Student: A leucine on one helix sits amid the binding site of this Tumebacillus putative Se/S carrier protein-like domain-containing protein.

Target: MAVEYWLVAFDSTHHALRAEAELEGAGLDIDIRPTPKTVTAGCALSIDFFPQDLETVQRVLTEKEVVVRGYYKPDGTTYVTL

Starting nanobody, numbered sequentially: QVQLAESGGGLVQAGGSLRLSCAASGRPVDFDIEGWFRQAPGKERDFVAGIDLNSGNTYYADSVKGRFTITRDNYKNTLYLQMDSLKPEDTAVYYCKGYRISYVLGRVYFVWGQGTLVTVSS

Backbone model:
Amino acid sequence: MAVEYWLVAFDSTHHALRAEAELEGAGLDIDIRPTPKTVTAGCALSIDFFPQDLETVQRVLTEKEVVVRGYYKPDGTTYVTL
Amino acid sequence: QVQLAESGGGLVQAGGSLRLSCAASGRPVDFDIEGWFRQAPGKERDFVAGIDLNSGNTYYADSVKGRFTITRDNYKNTLYLQMDSLKPEDTAVYYCKGYRISYVLGRVYFVWGQGTLVTVSS
Repeated sequence: MAVEYWLVAFDSTHHALRAEAELEGAGLDIDIRPTPKTVTAGCALSIDFFPQDLETVQRVLTEKEVVVRGYYKPDGTTYVTL
Repeated sequence: QVQLAESGGGLVQAGGSLRLSCAASGRPVDFDIEGWFRQAPGKERDFVAGIDLNSGNTYYADSVKGRFTITRDNYKNTLYLQMDSLKPEDTAVYYCKGYRISYVLGRVYFVWGQGTLVTVSS
């Protein structure tokens, strides 16, 4: 059974690493990884999270003043902005 | 296999200074040292200072702003933490944190140093 993840992408490695720590501390099931090339060509990091956690992810990162590039969901072999 | 080694900790009087160093050994490609954390007795490990390697921007916890300075020697792949105006509240084990990105595997791996103790006496 395939599990769908959404992602939040970062242009800053610092913010990506802060986000990972904050979201883990909030008890979310997340995974940090290199951002898919279909989202950005650069060497960036992103975090996979469950779609049901979107509101919690947005709230935590906003409260902690973590700067994000954007939020994305899969669409075939690529990603689209939420 | 990359290992991180912190050095420069010790006992210092309040108002004093210390300089911590974090050096990487076993240098795989794509390994970087992101920043410093500390853990005081009975507390969780907290962020102290970080550096974004792409932009060179530095970040500090509010409790250390204006007193601590993070710098990096990119040639030596060594991270430094200059700690001035030390307070008893700064007493902790200080750790550096590094990461490696495997683009082939699509994974990020974290490495922590062994820690160096800083004790600030009043």

What touches that leucine?

Tutor: The target's L17 meets the binder's E34, Y99 and F110. All structures and outcomes here are computed, with no experiment behind them. Swaps are in the binder, and the contacts given for them are target residues. Each mutant faces the reference, the best design so far.

Student: What about F47I with R107P? Framework F47 packs on H14; R107 in CDR3 grazes P34.

Tutor: The mutant ranks far lower, with no reliable pose. Losing the ring or kinking the loop could be responsible.

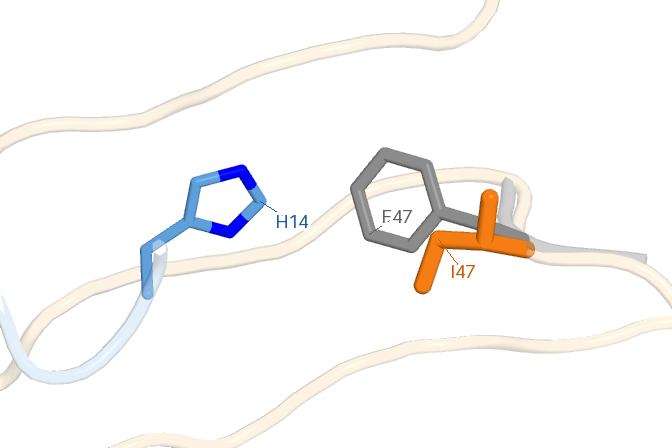
F47I by target H14, overlaid on the reference pose, with the old side chain gray, the new orange and the target blue. In every panel, a dashed line is a polar contact in that particular model; the text counts only contacts that most of the models share.

Student: Y103E and V108I, in CDR3? Y103 contacts P34 and C43; V108 lies against I32 and R33.

Tutor: It ranks about level, so the reference stays. E103 forms a salt bridge with K37 and I108 reaches L45, perhaps offsetting the lost packing.

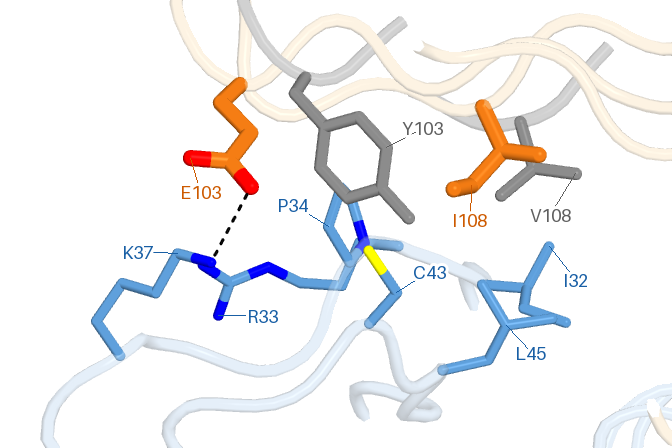
Y103E and V108I with target I32, R33, P34, K37, C43 and L45.

Student: S102L, R107W and V108K? The first two only brush P34, while V108 packs on the strand.

Tutor: They are predicted to diminish binding sharply, leaving no dependable pose. Lysine may suit that greasy strand contact poorly.

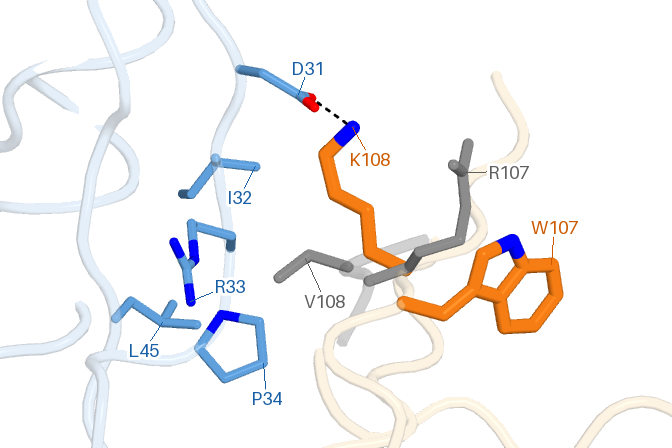
V108K and R107W near target I32, R33 and P34.

Student: F47G, D52F and F110Y? F47 meets H14, CDR2's D52 hydrogen-bonds to S12 and the T13 backbone, and CDR3's F110 covers L17 and I32.

Tutor: Far lower in rank, with placement uncertain. Phenylalanine cannot make aspartate's hydrogen bonds, and glycine offers no packing.

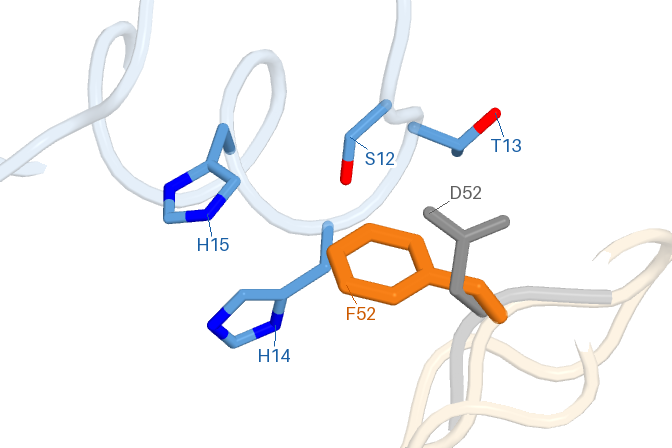
D52F overlaid on the reference pose, by target S12 to H15.

Student: V108R and F110D, where both old residues touch I32?

Tutor: This ranks far lower and finds no convincing pose. Charges probably sit badly on that hydrophobic patch.

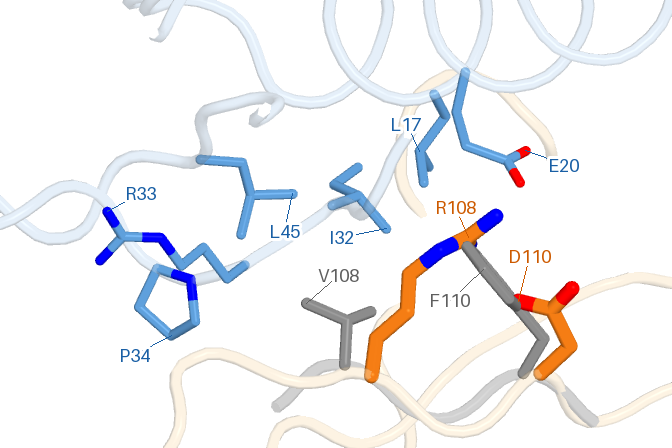
V108R and F110D overlaid on the reference pose, near target L17 and I32.

Student: N54V and Y99T? N54 in CDR2 skims C43; Y99 in CDR3 rests on T13 and L17.

Tutor: Predicted binding diminishes greatly, and the pose is unresolved. Threonine may be too short to replace the ring.

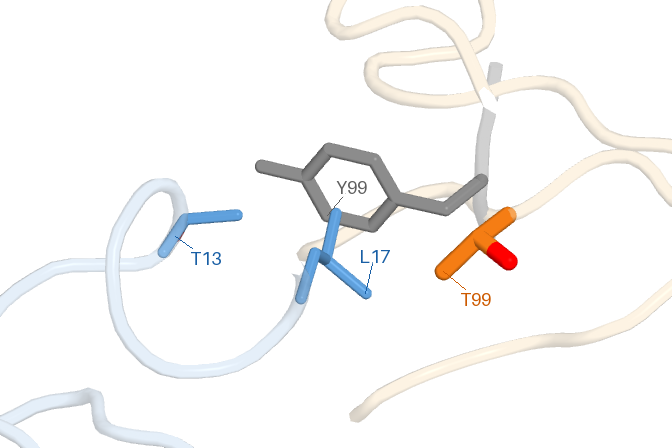
Y99T with target T13 and L17.

Student: D52Y, Y99W and I101L? D52 bonds around S12, Y99 covers L17, and CDR3's I101 contacts P34 and L45.

Tutor: The trio ranks far lower, without a trustworthy pose. Larger rings could crowd the start of the helix.

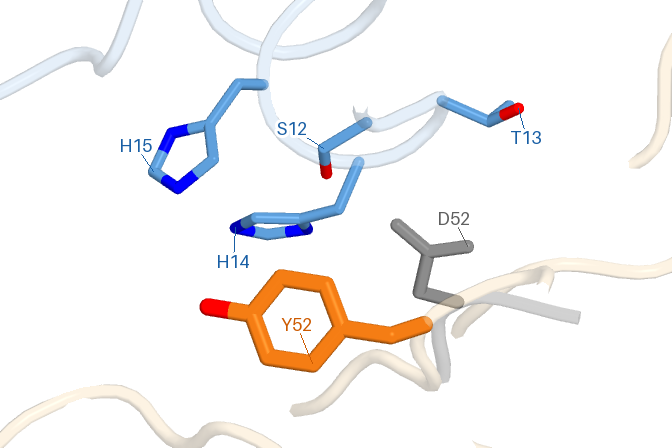
D52Y overlaid on the reference pose, by target S12 to H15.

Student: F31W, L53V and Y109F, one per CDR? None of the old residues touches the target steadily.

Tutor: They are predicted to boost binding greatly and enter the reference. They still make no steady contact, but F47 gains R18, D52 engages H14, and I101 loses P34. The effect may be indirect, through loop shape.

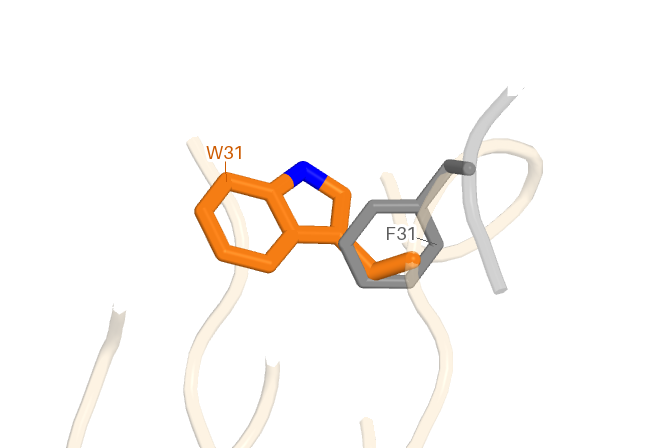
F31W, with no target residue near enough to draw.

Student: Y99M, R107M and V108Y? Y99 lies on T13 and L17, R107 grazes P34, and V108 meets I32 and R33.

Tutor: Far lower, with no settled pose. Position 99 loses its ring, while 108 gains one that may not fit.

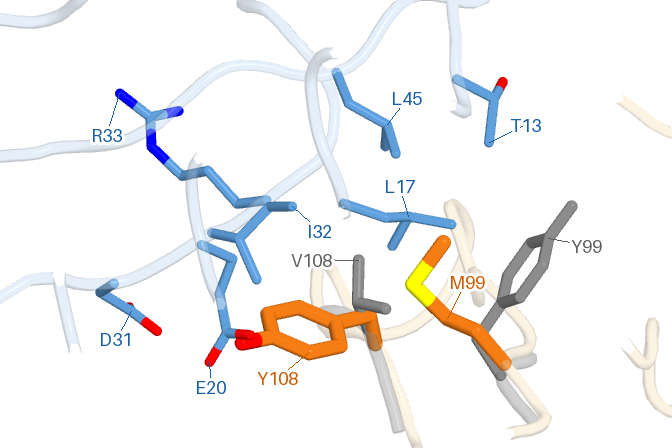
V108Y and Y99M overlaid on the reference pose, near target L17, I32 and R33.

Student: F47T, Y99R and G106S? F47 now covers H14 and R18, Y99 covers T13 and L17, and CDR3's G106 skims R33 and P34.

Tutor: The mutant ranks far lower and cannot be placed reliably. Stripping both rings from the helix is a plausible cause.

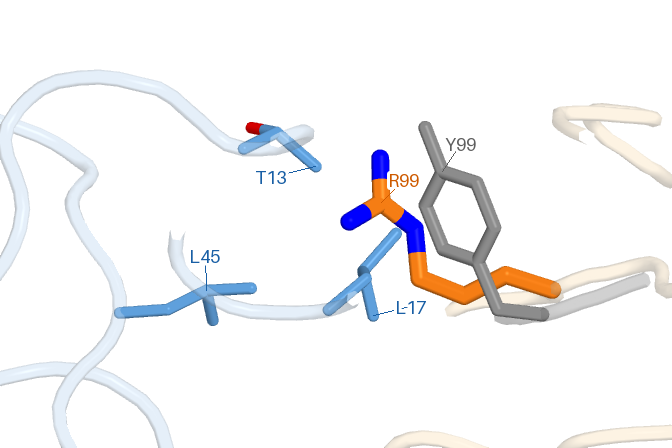
Y99R overlaid on the reference pose, with target T13, L17 and L45.

Student: D52E and F110H? D52 bonds to S12 and the H14 backbone; F110 packs on L17, E20 and I32.

Tutor: This ranks far higher and becomes the reference. E52 hydrogen-bonds to T13, and H110 to D31. The pose shifts: binder I33 meets T13, E44 meets G25, and E34 leaves L17, though D46 nears the like-charged E22. Longer reach and a polar ring may suit this arrangement, but their shares are inseparable.

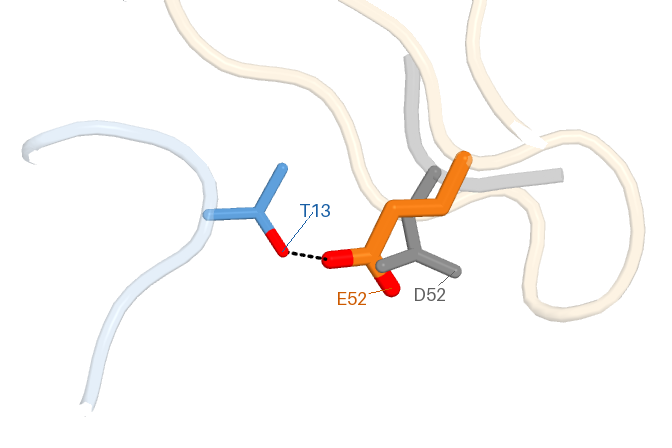
D52E by target T13, with the old binder overlaid on the new pose.

Student: Y103H and V108P? Y103 contacts P34 and C43; V108 spans I32 to P34.

Tutor: They rank far lower. H103 only brushes P34, and P108 keeps P34 alone. Proline may distort the loop along the strand.

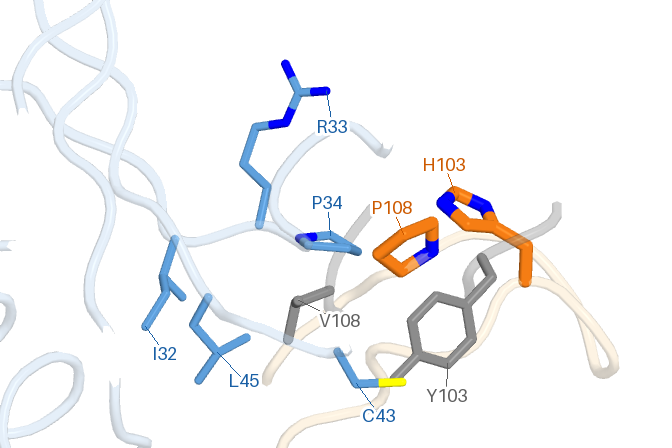
V108P and Y103H with target I32, R33, P34 and C43.

Student: F47Y, K97R and I101V? F47 covers H14, L17 and R18, CDR3's K97 pairs with E20, and I101 touches P34.

Tutor: Binding is predicted to diminish steeply. R97 keeps the salt bridge, but the pose moves, Y47 loses L17, and V101 trades P34 for L45. Even conservative swaps can apparently unseat this fit.

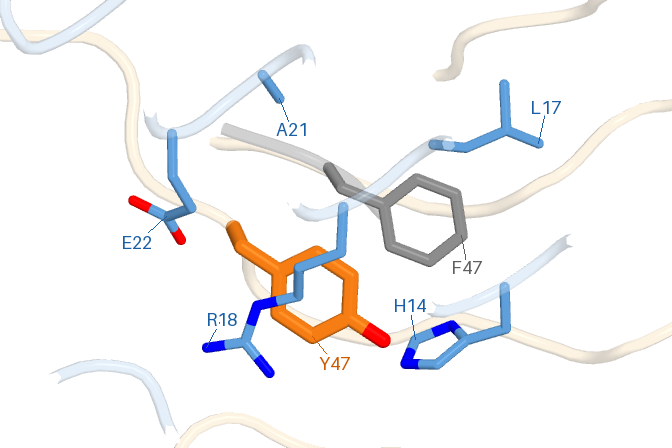
F47Y with target H14, L17 and R18.

Student: R45Y, F47Y and V108I? Framework R45 grazes A21, F47 lies on the helix, and V108 on the strand.

Tutor: The ranking hardly moves, and the reference stands. Y45 still grazes A21, Y47 and I108 preserve the packing, and Y47 adds a hydrogen bond to H14. That points to K97R or I101V in the previous mutant.

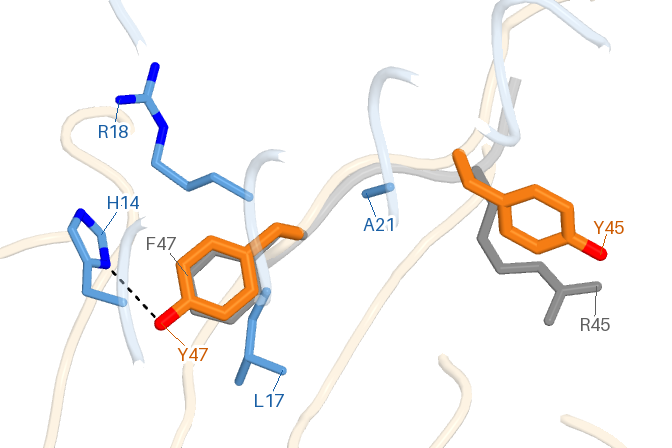
F47Y and R45Y with target H14, L17, R18 and A21.

Student: F47L and Y99S? Both rings touch L17, and Y99 now also packs on I32 and hydrogen-bonds to E20.

Tutor: The pair ranks far lower. L47 contacts R18 and A21, leaving H14 and L17, while S99 holds nothing steadily. Smaller side chains seem unable to cover the helix.

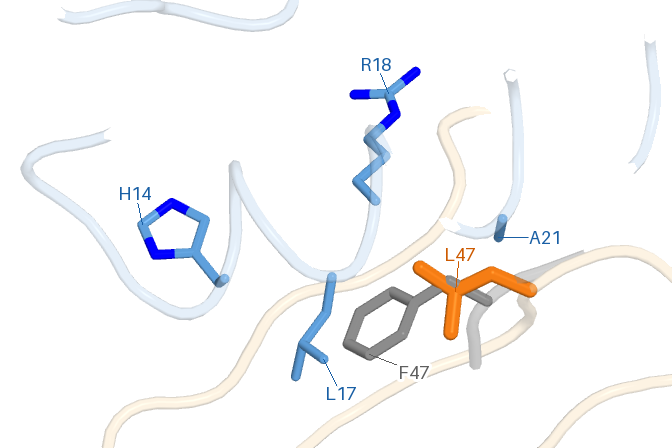
F47L with target H14, L17, R18 and A21.

Student: G50P, Y99D and Y103D? G50 in CDR2 skims L17, Y99 meets L17, E20 and I32, and Y103 meets P34 and C43.

Tutor: Far lower, and no credible pose emerges. D99 might repel E20, besides giving up the packing.

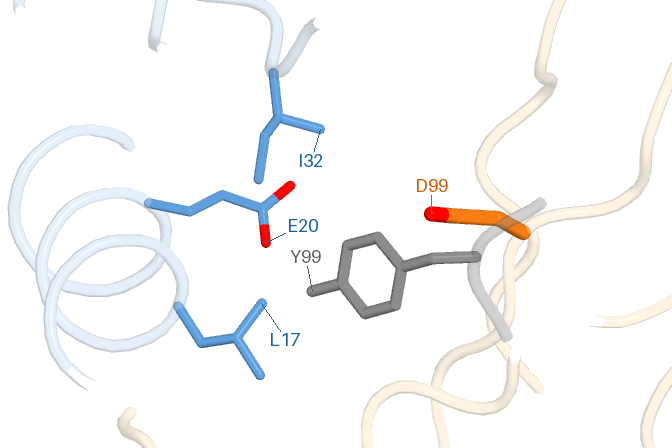
Y99D overlaid on the reference pose, with target L17, E20 and I32.

Student: R45D, E52Q and Y99K? R45 brushes A21, E52 bonds to T13, and Y99 to E20.

Tutor: These are predicted to diminish binding heavily, with the pose undetermined. Lysine could complement E20, but probably cannot replace a ring against L17 and I32.

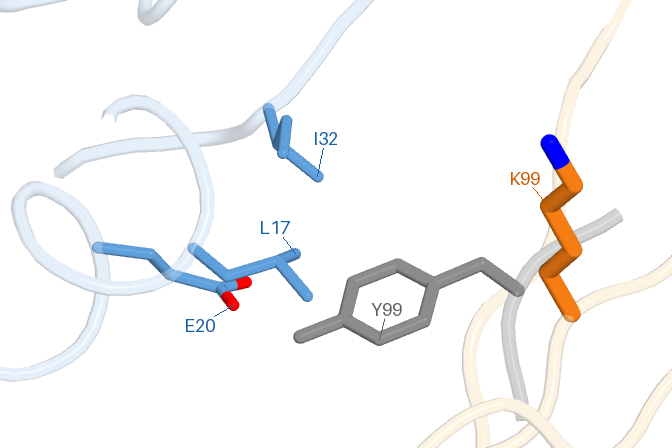
Y99K overlaid on the reference pose, with target L17, E20 and I32.

Student: D46G, K97R and Y99W? Framework D46 sits near E22, while K97 and Y99 both engage E20.

Tutor: It ranks far lower. G46 removes the like-charge pairing and R97 keeps its bridge, but W99 retains only L17, and H110 loses D31. Tyrosine's size and hydroxyl may both matter, though K97R is also suspect.

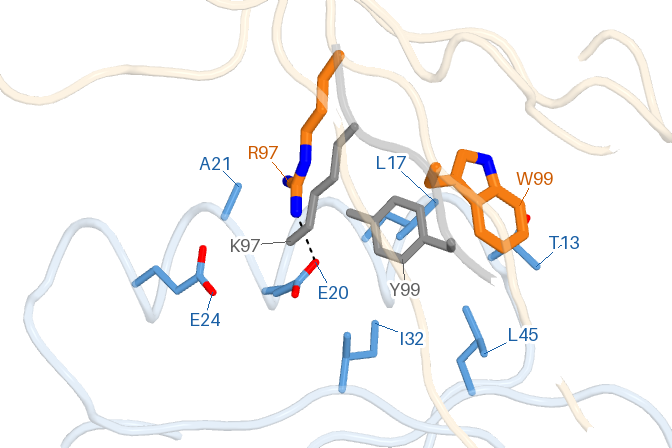
Y99W and K97R near target L17, E20 and I32.

Student: V53L, S102D and Y103R? V53 has no steady contact, S102 skims P34, and Y103 packs on P34 and C43.

Tutor: The ranking is essentially unchanged, so the reference holds. L53 stays clear, D102 skims P34, and R103 keeps C43. Position 103 seems to tolerate long side chains of either charge.

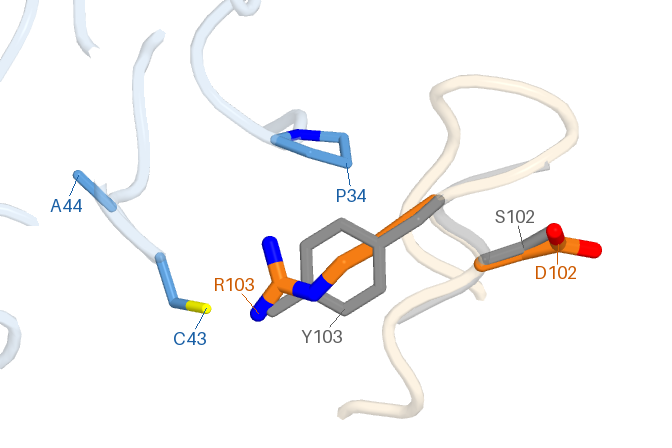
Y103R and S102D with target P34, C43 and A44.

Student: Which design is best overall?

Tutor: The one carrying F31W, D52E, L53V, Y109F and F110H. It ranks far above the start, with a confidently predicted interface.

Final sequence: QVQLAESGGGLVQAGGSLRLSCAASGRPVDWDIEGWFRQAPGKERDFVAGIEVNSGNTYYADSVKGRFTITRDNYKNTLYLQMDSLKPEDTAVYYCKGYRISYVLGRVFHVWGQGTLVTVSS

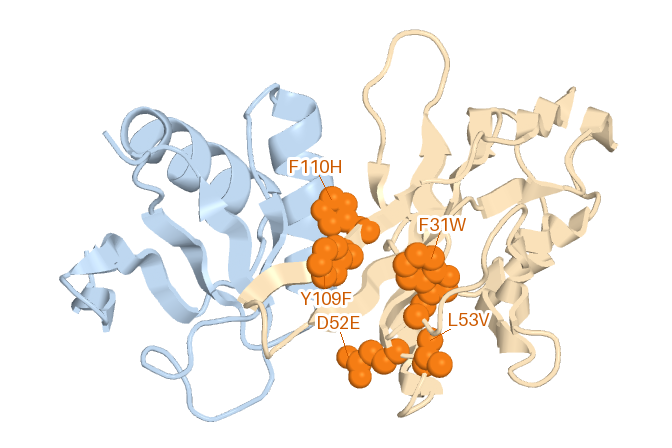
The final complex, target pale blue and binder pale orange, with changed side chains as orange spheres.

Student: What does this target want from a binder?

Tutor: The predictions favor covering the helix around L17 and the neighboring strand. On the binder, that means phenylalanine or tyrosine at 47 against H14, L17 and R18; tyrosine at 99 across L17, E20 and I32; and valine or isoleucine at 108 along I32 to P34, with I101 beside P34. Polar contacts complete the fit: E52 to T13, K97 to E20, and H110 to D31. Position 103 is more forgiving.

They disfavor replacing Y99, shrinking 47, rings at 52, arginine at 97, and positive charge, a ring or proline at 108. These swaps all came in combination, so each warning is an inference.